# Minibinder variants against the bacterial ribonuclease P protein component

Target, the protein component of bacterial ribonuclease P: MPGRVSSRQEFAEFGRSPWKASSGPLRVVFVPSEDGIRGAYAISKRVGGAVVRNKIRRRLRSVLDESAKSIQPGKYLIRCGVETKGLSYDELRTHLLRALQRLESKSPSSYPRRGGSH

Starting minibinder: MSFVDYIEEVKKKYGWSEDDTQFNSLSILFRRFSSDEERKRAFKQLGERYGYSKEELKIIAEDEAIFEDDYDFLMSVINE

Computed backbone of the complex, before any changes:
Amino acid sequence: MPGRVSSRQEFAEFGRSPWKASSGPLRVVFVPSEDGIRGAYAISKRVGGAVVRNKIRRRLRSVLDESAKSIQPGKYLIRCGVETKGLSYDELRTHLLRALQRLESKSPSSYPRRGGSH
Amino acid sequence: MSFVDYIEEVKKKYGWSEDDTQFNSLSILFRRFSSDEERKRAFKQLGERYGYSKEELKIIAEDEAIFEDDYDFLMSVINE
């Protein structure tokens, strides 16, 4: 099944976002939204077969859900490069949390001023 | 303007890295064009513009195509 963000149009929206951060092989892009927190997952096929990639997807969703009270509402694209293949759950979690923390320091609420916020 | 000229313009505007460019240009390619012939031509132009070999294009499709039918289409073009 596709992730929670699944349309080509929604994926294209991430390309225009200035809110991005990385840690190791993980790259996270954030688009603000009032519809709560939604994840999008793009995992390189070189990481493994569908079973392996689905396991990683479930782990990333769990970490994102764990973070829900401490991150801004919106859409989070989590891109995983080939080097994700070698990561344990704890390493994957550490990288995602680190990227989310870096992203929070750059998020819309950390800018001095935002016109037309809501 | 050509597809690759558009990709270069947007790359500069949003500060895309190399792999951001690969990821986002595939995303745009499938959204922007309505025919397989246009998509094929654009994908070939992308490879020519950035000097990607057949093997590099295969890696790009494996790494950056989100949807399975997009991946299948790109692989069919690469293997022609």

All structures and binding effects here are predictions, not measurements, and may be mistaken.

1. Y71D replaces Tyr71 in binder helix 5, which rests against target Lys45. For this candidate, predicted association is strongly disfavored relative to the parent, here the starting design. No reliable binding pose emerges. Aspartate could in principle pair with lysine, but it is probably too short to replace the ring's contact.

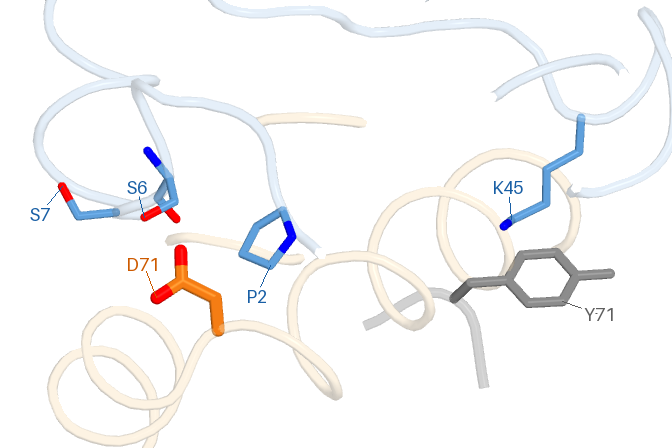
Y71D overlaid on the parent's pose, with the old side chain in gray, the new one in orange, and target Pro2, Ser6, Ser7 and Lys45 in blue. These views use one predicted model apiece and draw its polar contacts as dashes; only those that persist from model to model count as bonds in the text.

2. I59V/F67Y changes Ile59 in helix 4, which grazes target Arg46, and loop residue Phe67, which nestles among target Ser6, Ser7, Arg8 and Phe11. The pair sharply lowers predicted affinity. The binder's placement becomes uncertain. An added hydroxyl may fit poorly at the Phe67 site, though neither mutation is tested alone.

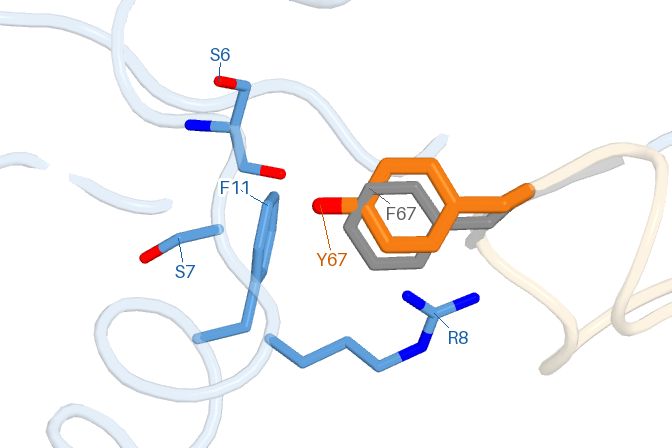
F67Y overlaid on the parent's pose, beside target Ser6, Ser7, Arg8 and Phe11.

3. F30Y/E68K alters Phe30 in helix 2, which brushes target Arg8, and Glu68 in helix 5, which forms a salt bridge with target Lys45. With both, the binder is predicted to bind far less tightly. No dependable complex results. Facing lysine with lysine is a plausible cause, but F30Y may contribute.

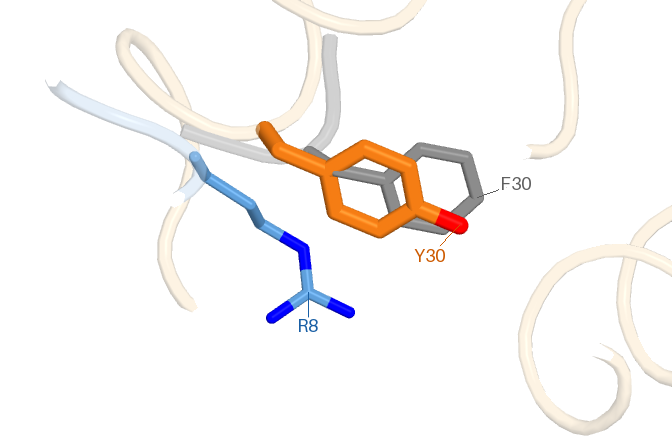
F30Y overlaid on the parent's pose, near target Arg8.

4. D20N neutralizes Asp20 in helix 2, the salt-bridge partner of target Lys20 and Arg79. Computed association is heavily disfavored relative to the parent. The candidate has no well-defined pose. Since asparagine is about the size of aspartate, the lost charge is the likely cause.

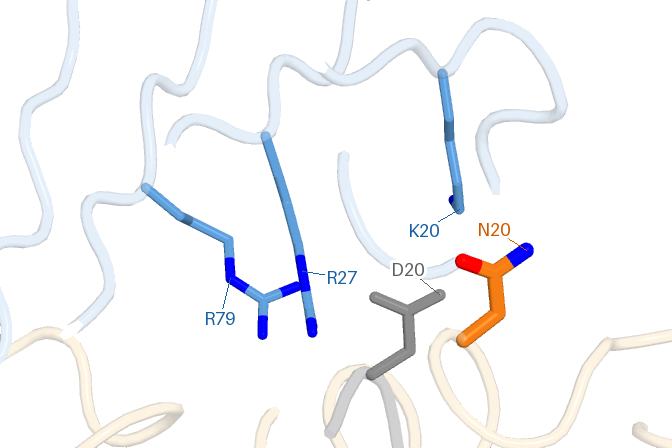
D20N with target Lys20, Arg27 and Arg79.

5. Y71P puts proline in place of the helix 5 tyrosine that lies against target Lys45. This greatly reduces predicted affinity. The binder cannot be placed reliably. As with aspartate, the missing ring probably matters, and proline may also distort the helix.

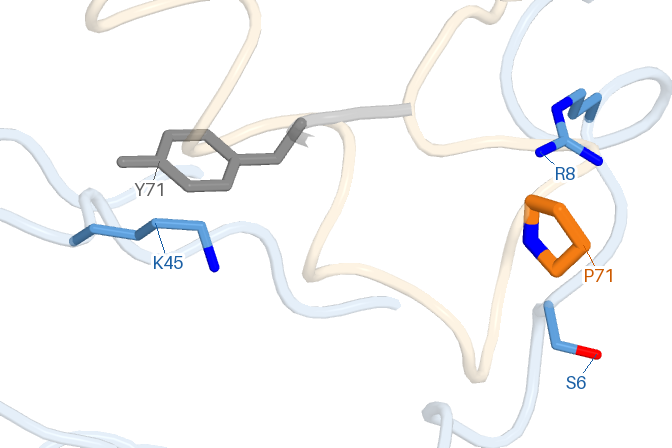
Y71P overlaid on the parent's pose, with target Ser6, Arg8 and Lys45.

6. D69E lengthens Asp69 in helix 5, which forms a salt bridge with target Arg8. With it, the binder is expected to bind more tightly, and this candidate becomes the parent. Glu69 keeps the charge but only skims Arg8 in this model, so the contacts do not explain the gain.

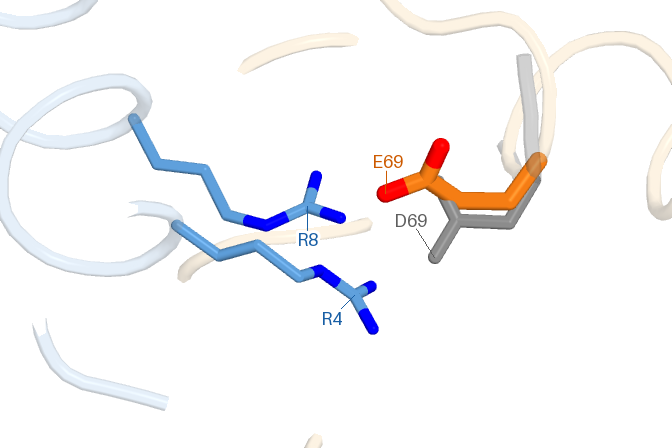
D69E with target Arg4 and Arg8.

7. R31A trims Arg31 in helix 2, which contacts target Ala12 and sits near the like charge of target Arg16. Predicted association is strongly disfavored relative to the parent. No trustworthy pose is found. In this parent, losing the long side chain's packing may outweigh any relief from repulsion.

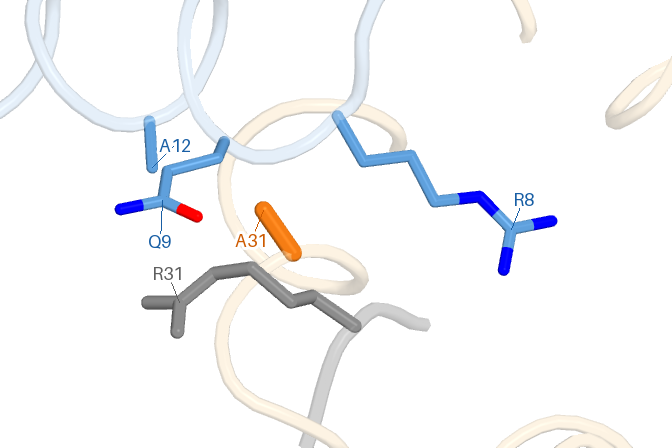
R31A with target Arg8, Gln9 and Ala12.

8. S17D/S27T changes loop residue Ser17, which has no consistent target contact, and Ser27 in helix 2, which lightly touches target Arg8, Phe11 and Ala12. Together they raise predicted affinity, and both are carried forward. Binder Asp17 forms a salt bridge with target Arg27, while binder Thr27 settles against Ala12. The added charge, the added methyl group or both could be responsible.

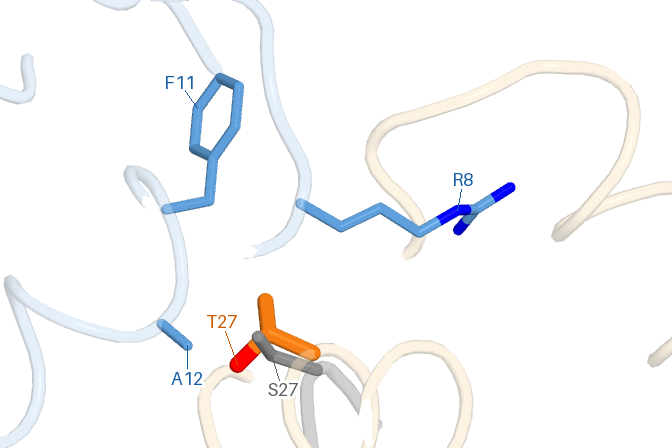
S27T with target Arg8, Phe11 and Ala12.

9. I66E replaces loop residue Ile66, which leans on target Phe11. The binder is now predicted to bind much less tightly. Its pose is unresolved. A carboxylate is costly to remove from water and probably makes a poor neighbor for this nonpolar ring.

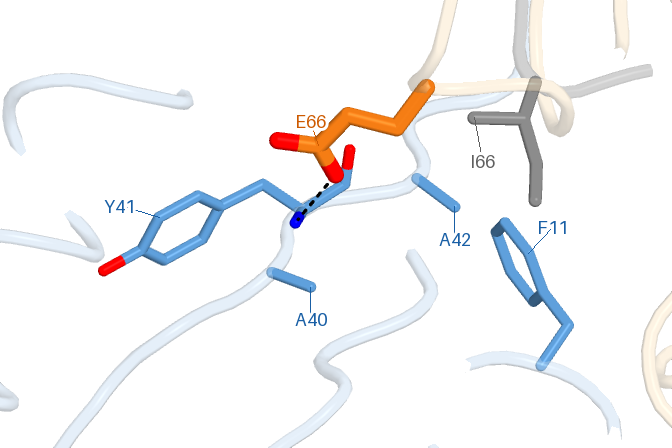
I66E with target Phe11, Ala40, Tyr41 and Ala42.

10. W16L replaces loop residue Trp16, which covers target Gly15 and hydrogen-bonds to its backbone. Modelled association is far less favorable than the parent's. No convincing complex forms. Leucine's side chain has neither a broad flat face nor a hydrogen-bond donor, and both may be needed against this backbone.

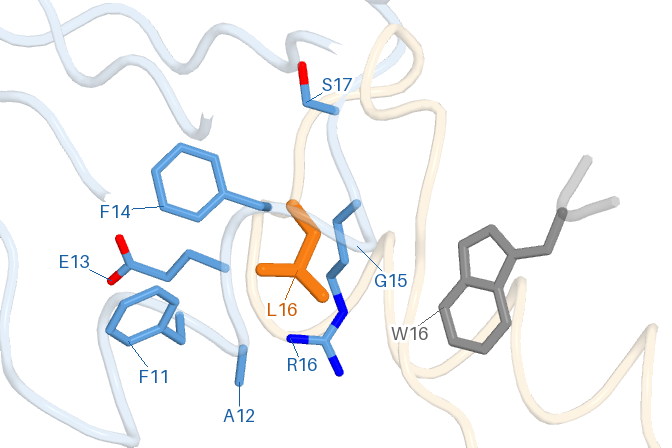
W16L overlaid on the parent's pose, along target Phe11 through Ser17.

11. E69D/Y71S alters two helix 5 residues: Glu69, which in the current parent forms a salt bridge with target Arg8, and Tyr71, which contacts target Lys45. The pair cuts predicted affinity steeply. Asp69 holds no stable contact, and Ser71 scarcely reaches Lys45. This fits the other Tyr71 replacements, although undoing D69E may share the blame.

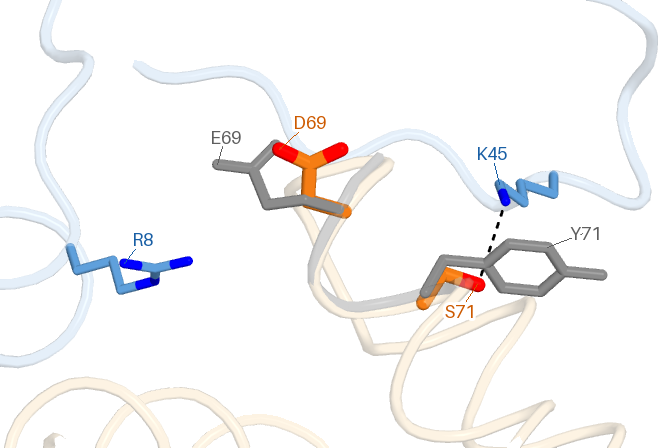
E69D/Y71S with target Arg8 and Lys45.

12. D70A replaces Asp70 in helix 5, another salt-bridge partner of target Arg8. With alanine here, the binder is computed to bind far more weakly. Its position on the target is uncertain, suggesting that neighboring Glu69 cannot make up for the lost acid.

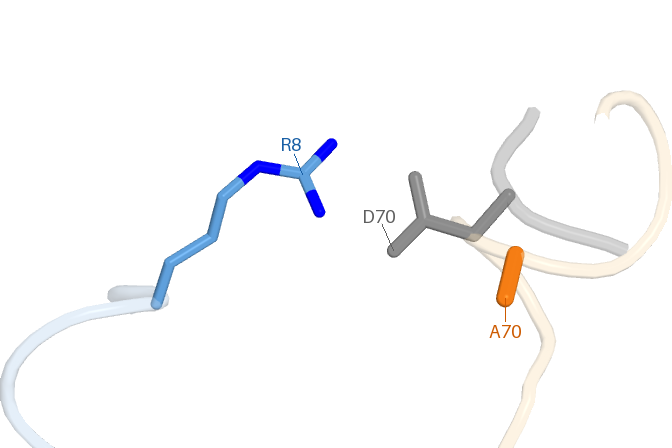
D70A overlaid on the parent's pose, beside target Arg8.

13. D20Y replaces Asp20, which in this parent pairs with target Lys20, Arg27 and Arg79. Predicted association is strongly disfavored. No clear pose emerges. Like asparagine, tyrosine lacks the negative charge this basic cluster seems to want, and its bulk may add a penalty.

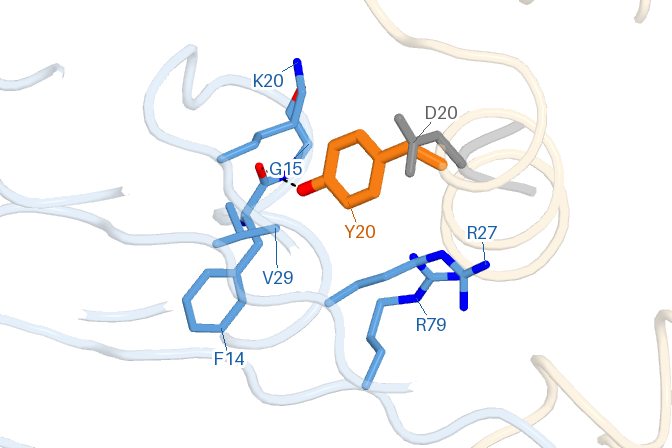
D20Y with target residues including Lys20, Arg27, Val29 and Arg79.

14. R31A is made in the parent carrying S17D/S27T, where Arg31 contacts target Arg8, Gln9 and Ala12 and remains near target Arg16. Here it greatly raises predicted affinity, and the candidate becomes the parent. Ala31 lies against Arg8 and has a backbone hydrogen bond with Gln9. Elsewhere, binder Tyr14 and Gly15 gain backbone hydrogen bonds with target Lys20, binder Asn24 meets target Gly15, and binder Phe30 loses its contact with Arg8. Removing a bulky cation may let the binder settle differently. The opposite result in candidate 7 suggests that this depends on S17D/S27T, the only difference between the two parents.

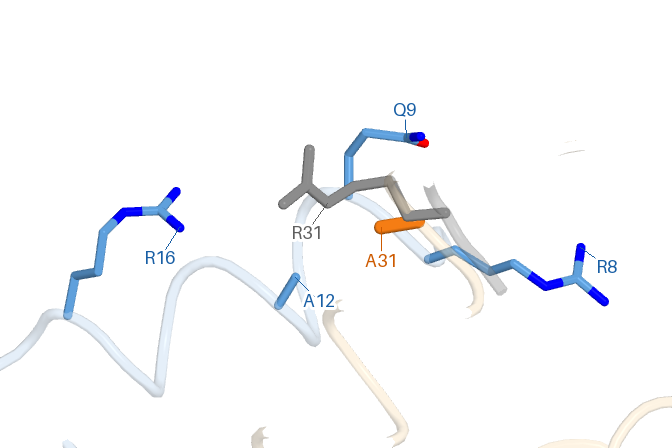
R31A with target Arg8, Gln9, Ala12 and Arg16.

15. D20H exchanges Asp20, still paired with target Lys20, Arg27 and Arg79, for histidine. The binder is predicted to bind less tightly. His20 touches Lys20 but makes none of those salt bridges, and binder Asp17 loses its own with Arg27. Missing negative charge is again the likely explanation.

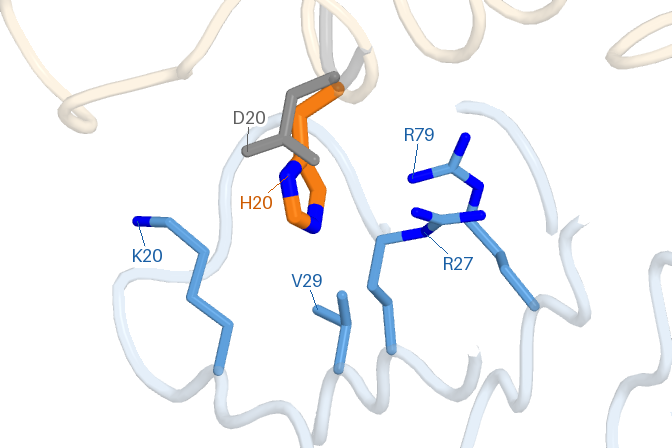
D20H with target Lys20, Arg27, Val29 and Arg79.

16. D63K/D70R reverses two charges. Asp63 in helix 4 touches and hydrogen-bonds to target Ser44 and pairs with target Arg46, while Asp70 pairs with target Arg8. Computed association is heavily disfavored relative to the parent. The complex is poorly defined. Both new cations would face arginines, so repulsion is likely, though their effects cannot be separated.

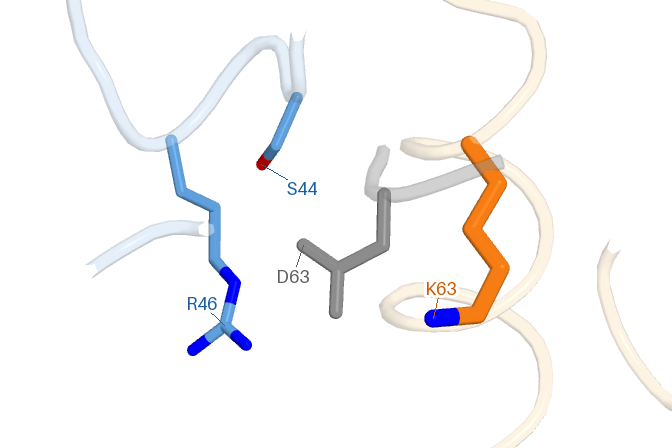
D63K overlaid on the parent's pose, with target Ser44 and Arg46.

17. D19K/E64H changes Asp19 in helix 2 and Glu64 in helix 4. Asp19 lies against target Arg27 in a salt bridge and has a backbone hydrogen bond with target Arg79, while Glu64 forms a salt bridge with Arg79. The pair raises predicted affinity and is carried forward. Lys19 keeps the backbone bond but sits near the like charge of target Arg46, and His64 has no lasting contact. Binder Tyr14 gains a contact with target Pro18, as does binder Ile66 with target Ala42. The local contacts do not explain the gain, although better packing elsewhere may offset the lost salt bridges.

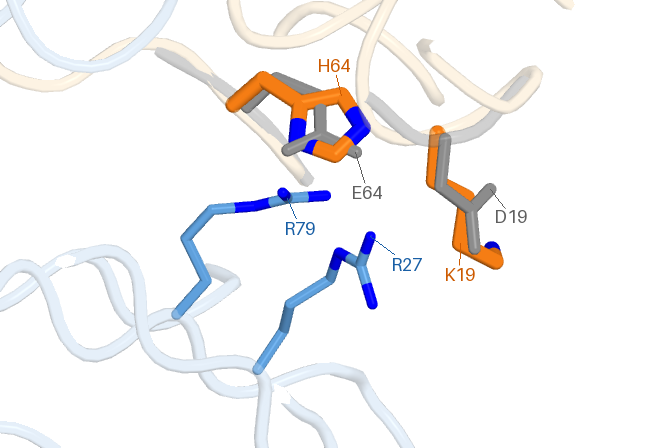
D19K/E64H with target Arg27 and Arg79.

18. Y14M replaces Tyr14 in helix 1, which rests on target Arg16 and Pro18 and has a backbone hydrogen bond with target Lys20. The binder is predicted to bind about as tightly, and the parent is retained. Met14 runs along target Arg16, Ser17 and Pro18 without the Lys20 bond, so the added packing may balance that loss.

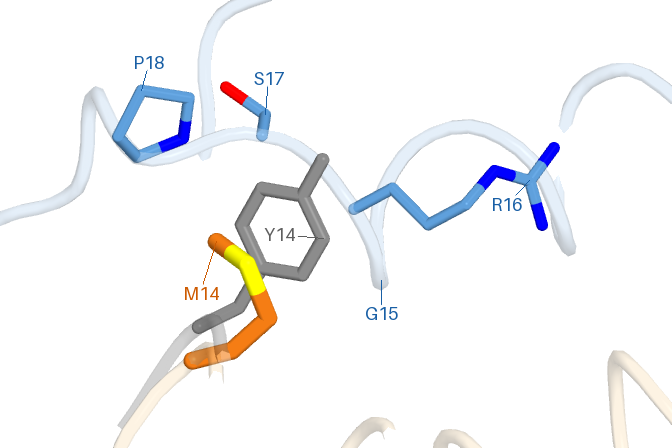
Y14M with target Gly15, Arg16, Ser17 and Pro18.

The best design overall is candidate 17, which carries S17D/D19K/S27T/R31A/E64H/D69E. It is predicted to bind far better than the starting design, with a confidently modelled interface.

Its sequence: MSFVDYIEEVKKKYGWDEKDTQFNSLTILFARFSSDEERKRAFKQLGERYGYSKEELKIIAEDHAIFEEDYDFLMSVINE

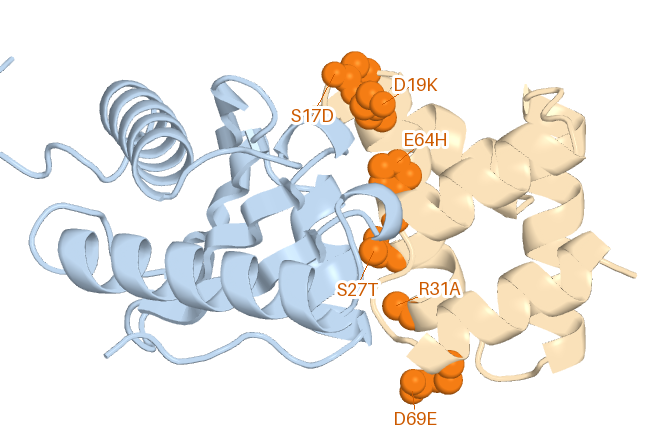
The final complex, with the target in pale blue, the binder in pale orange, and side chains that differ from the start as orange spheres.

Against this target, the predictions favor acids placed at particular basic sites. The clearest cases are binder Asp20, facing target Lys20, Arg27 and Arg79, and binder Asp70, facing target Arg8, with glutamate preferred to aspartate at neighboring position 69. Binder Asp63 and Glu68, opposite target Arg46 and Lys45, also look worth keeping, though that evidence comes from double mutations. Not every salt bridge is needed, since binder Asp19 and Glu64 can be replaced together.

The predictions also favor large aromatic or nonpolar side chains at the packing sites: binder Trp16 over target Gly15, Ile66 and probably Phe67 against target Phe11, and Tyr71 along target Lys45. Binder Phe23 contacts target Ala42, Leu77 and Arg79 but is never varied, and binder position 14 accepts tyrosine or methionine. Alanine is favored at binder position 31 with Asp17 and Thr27 present, and disfavored without them. The changes to avoid are removing the charge at binder position 20 or 70, putting an acid at 66, and giving up the rings at 16 and 71.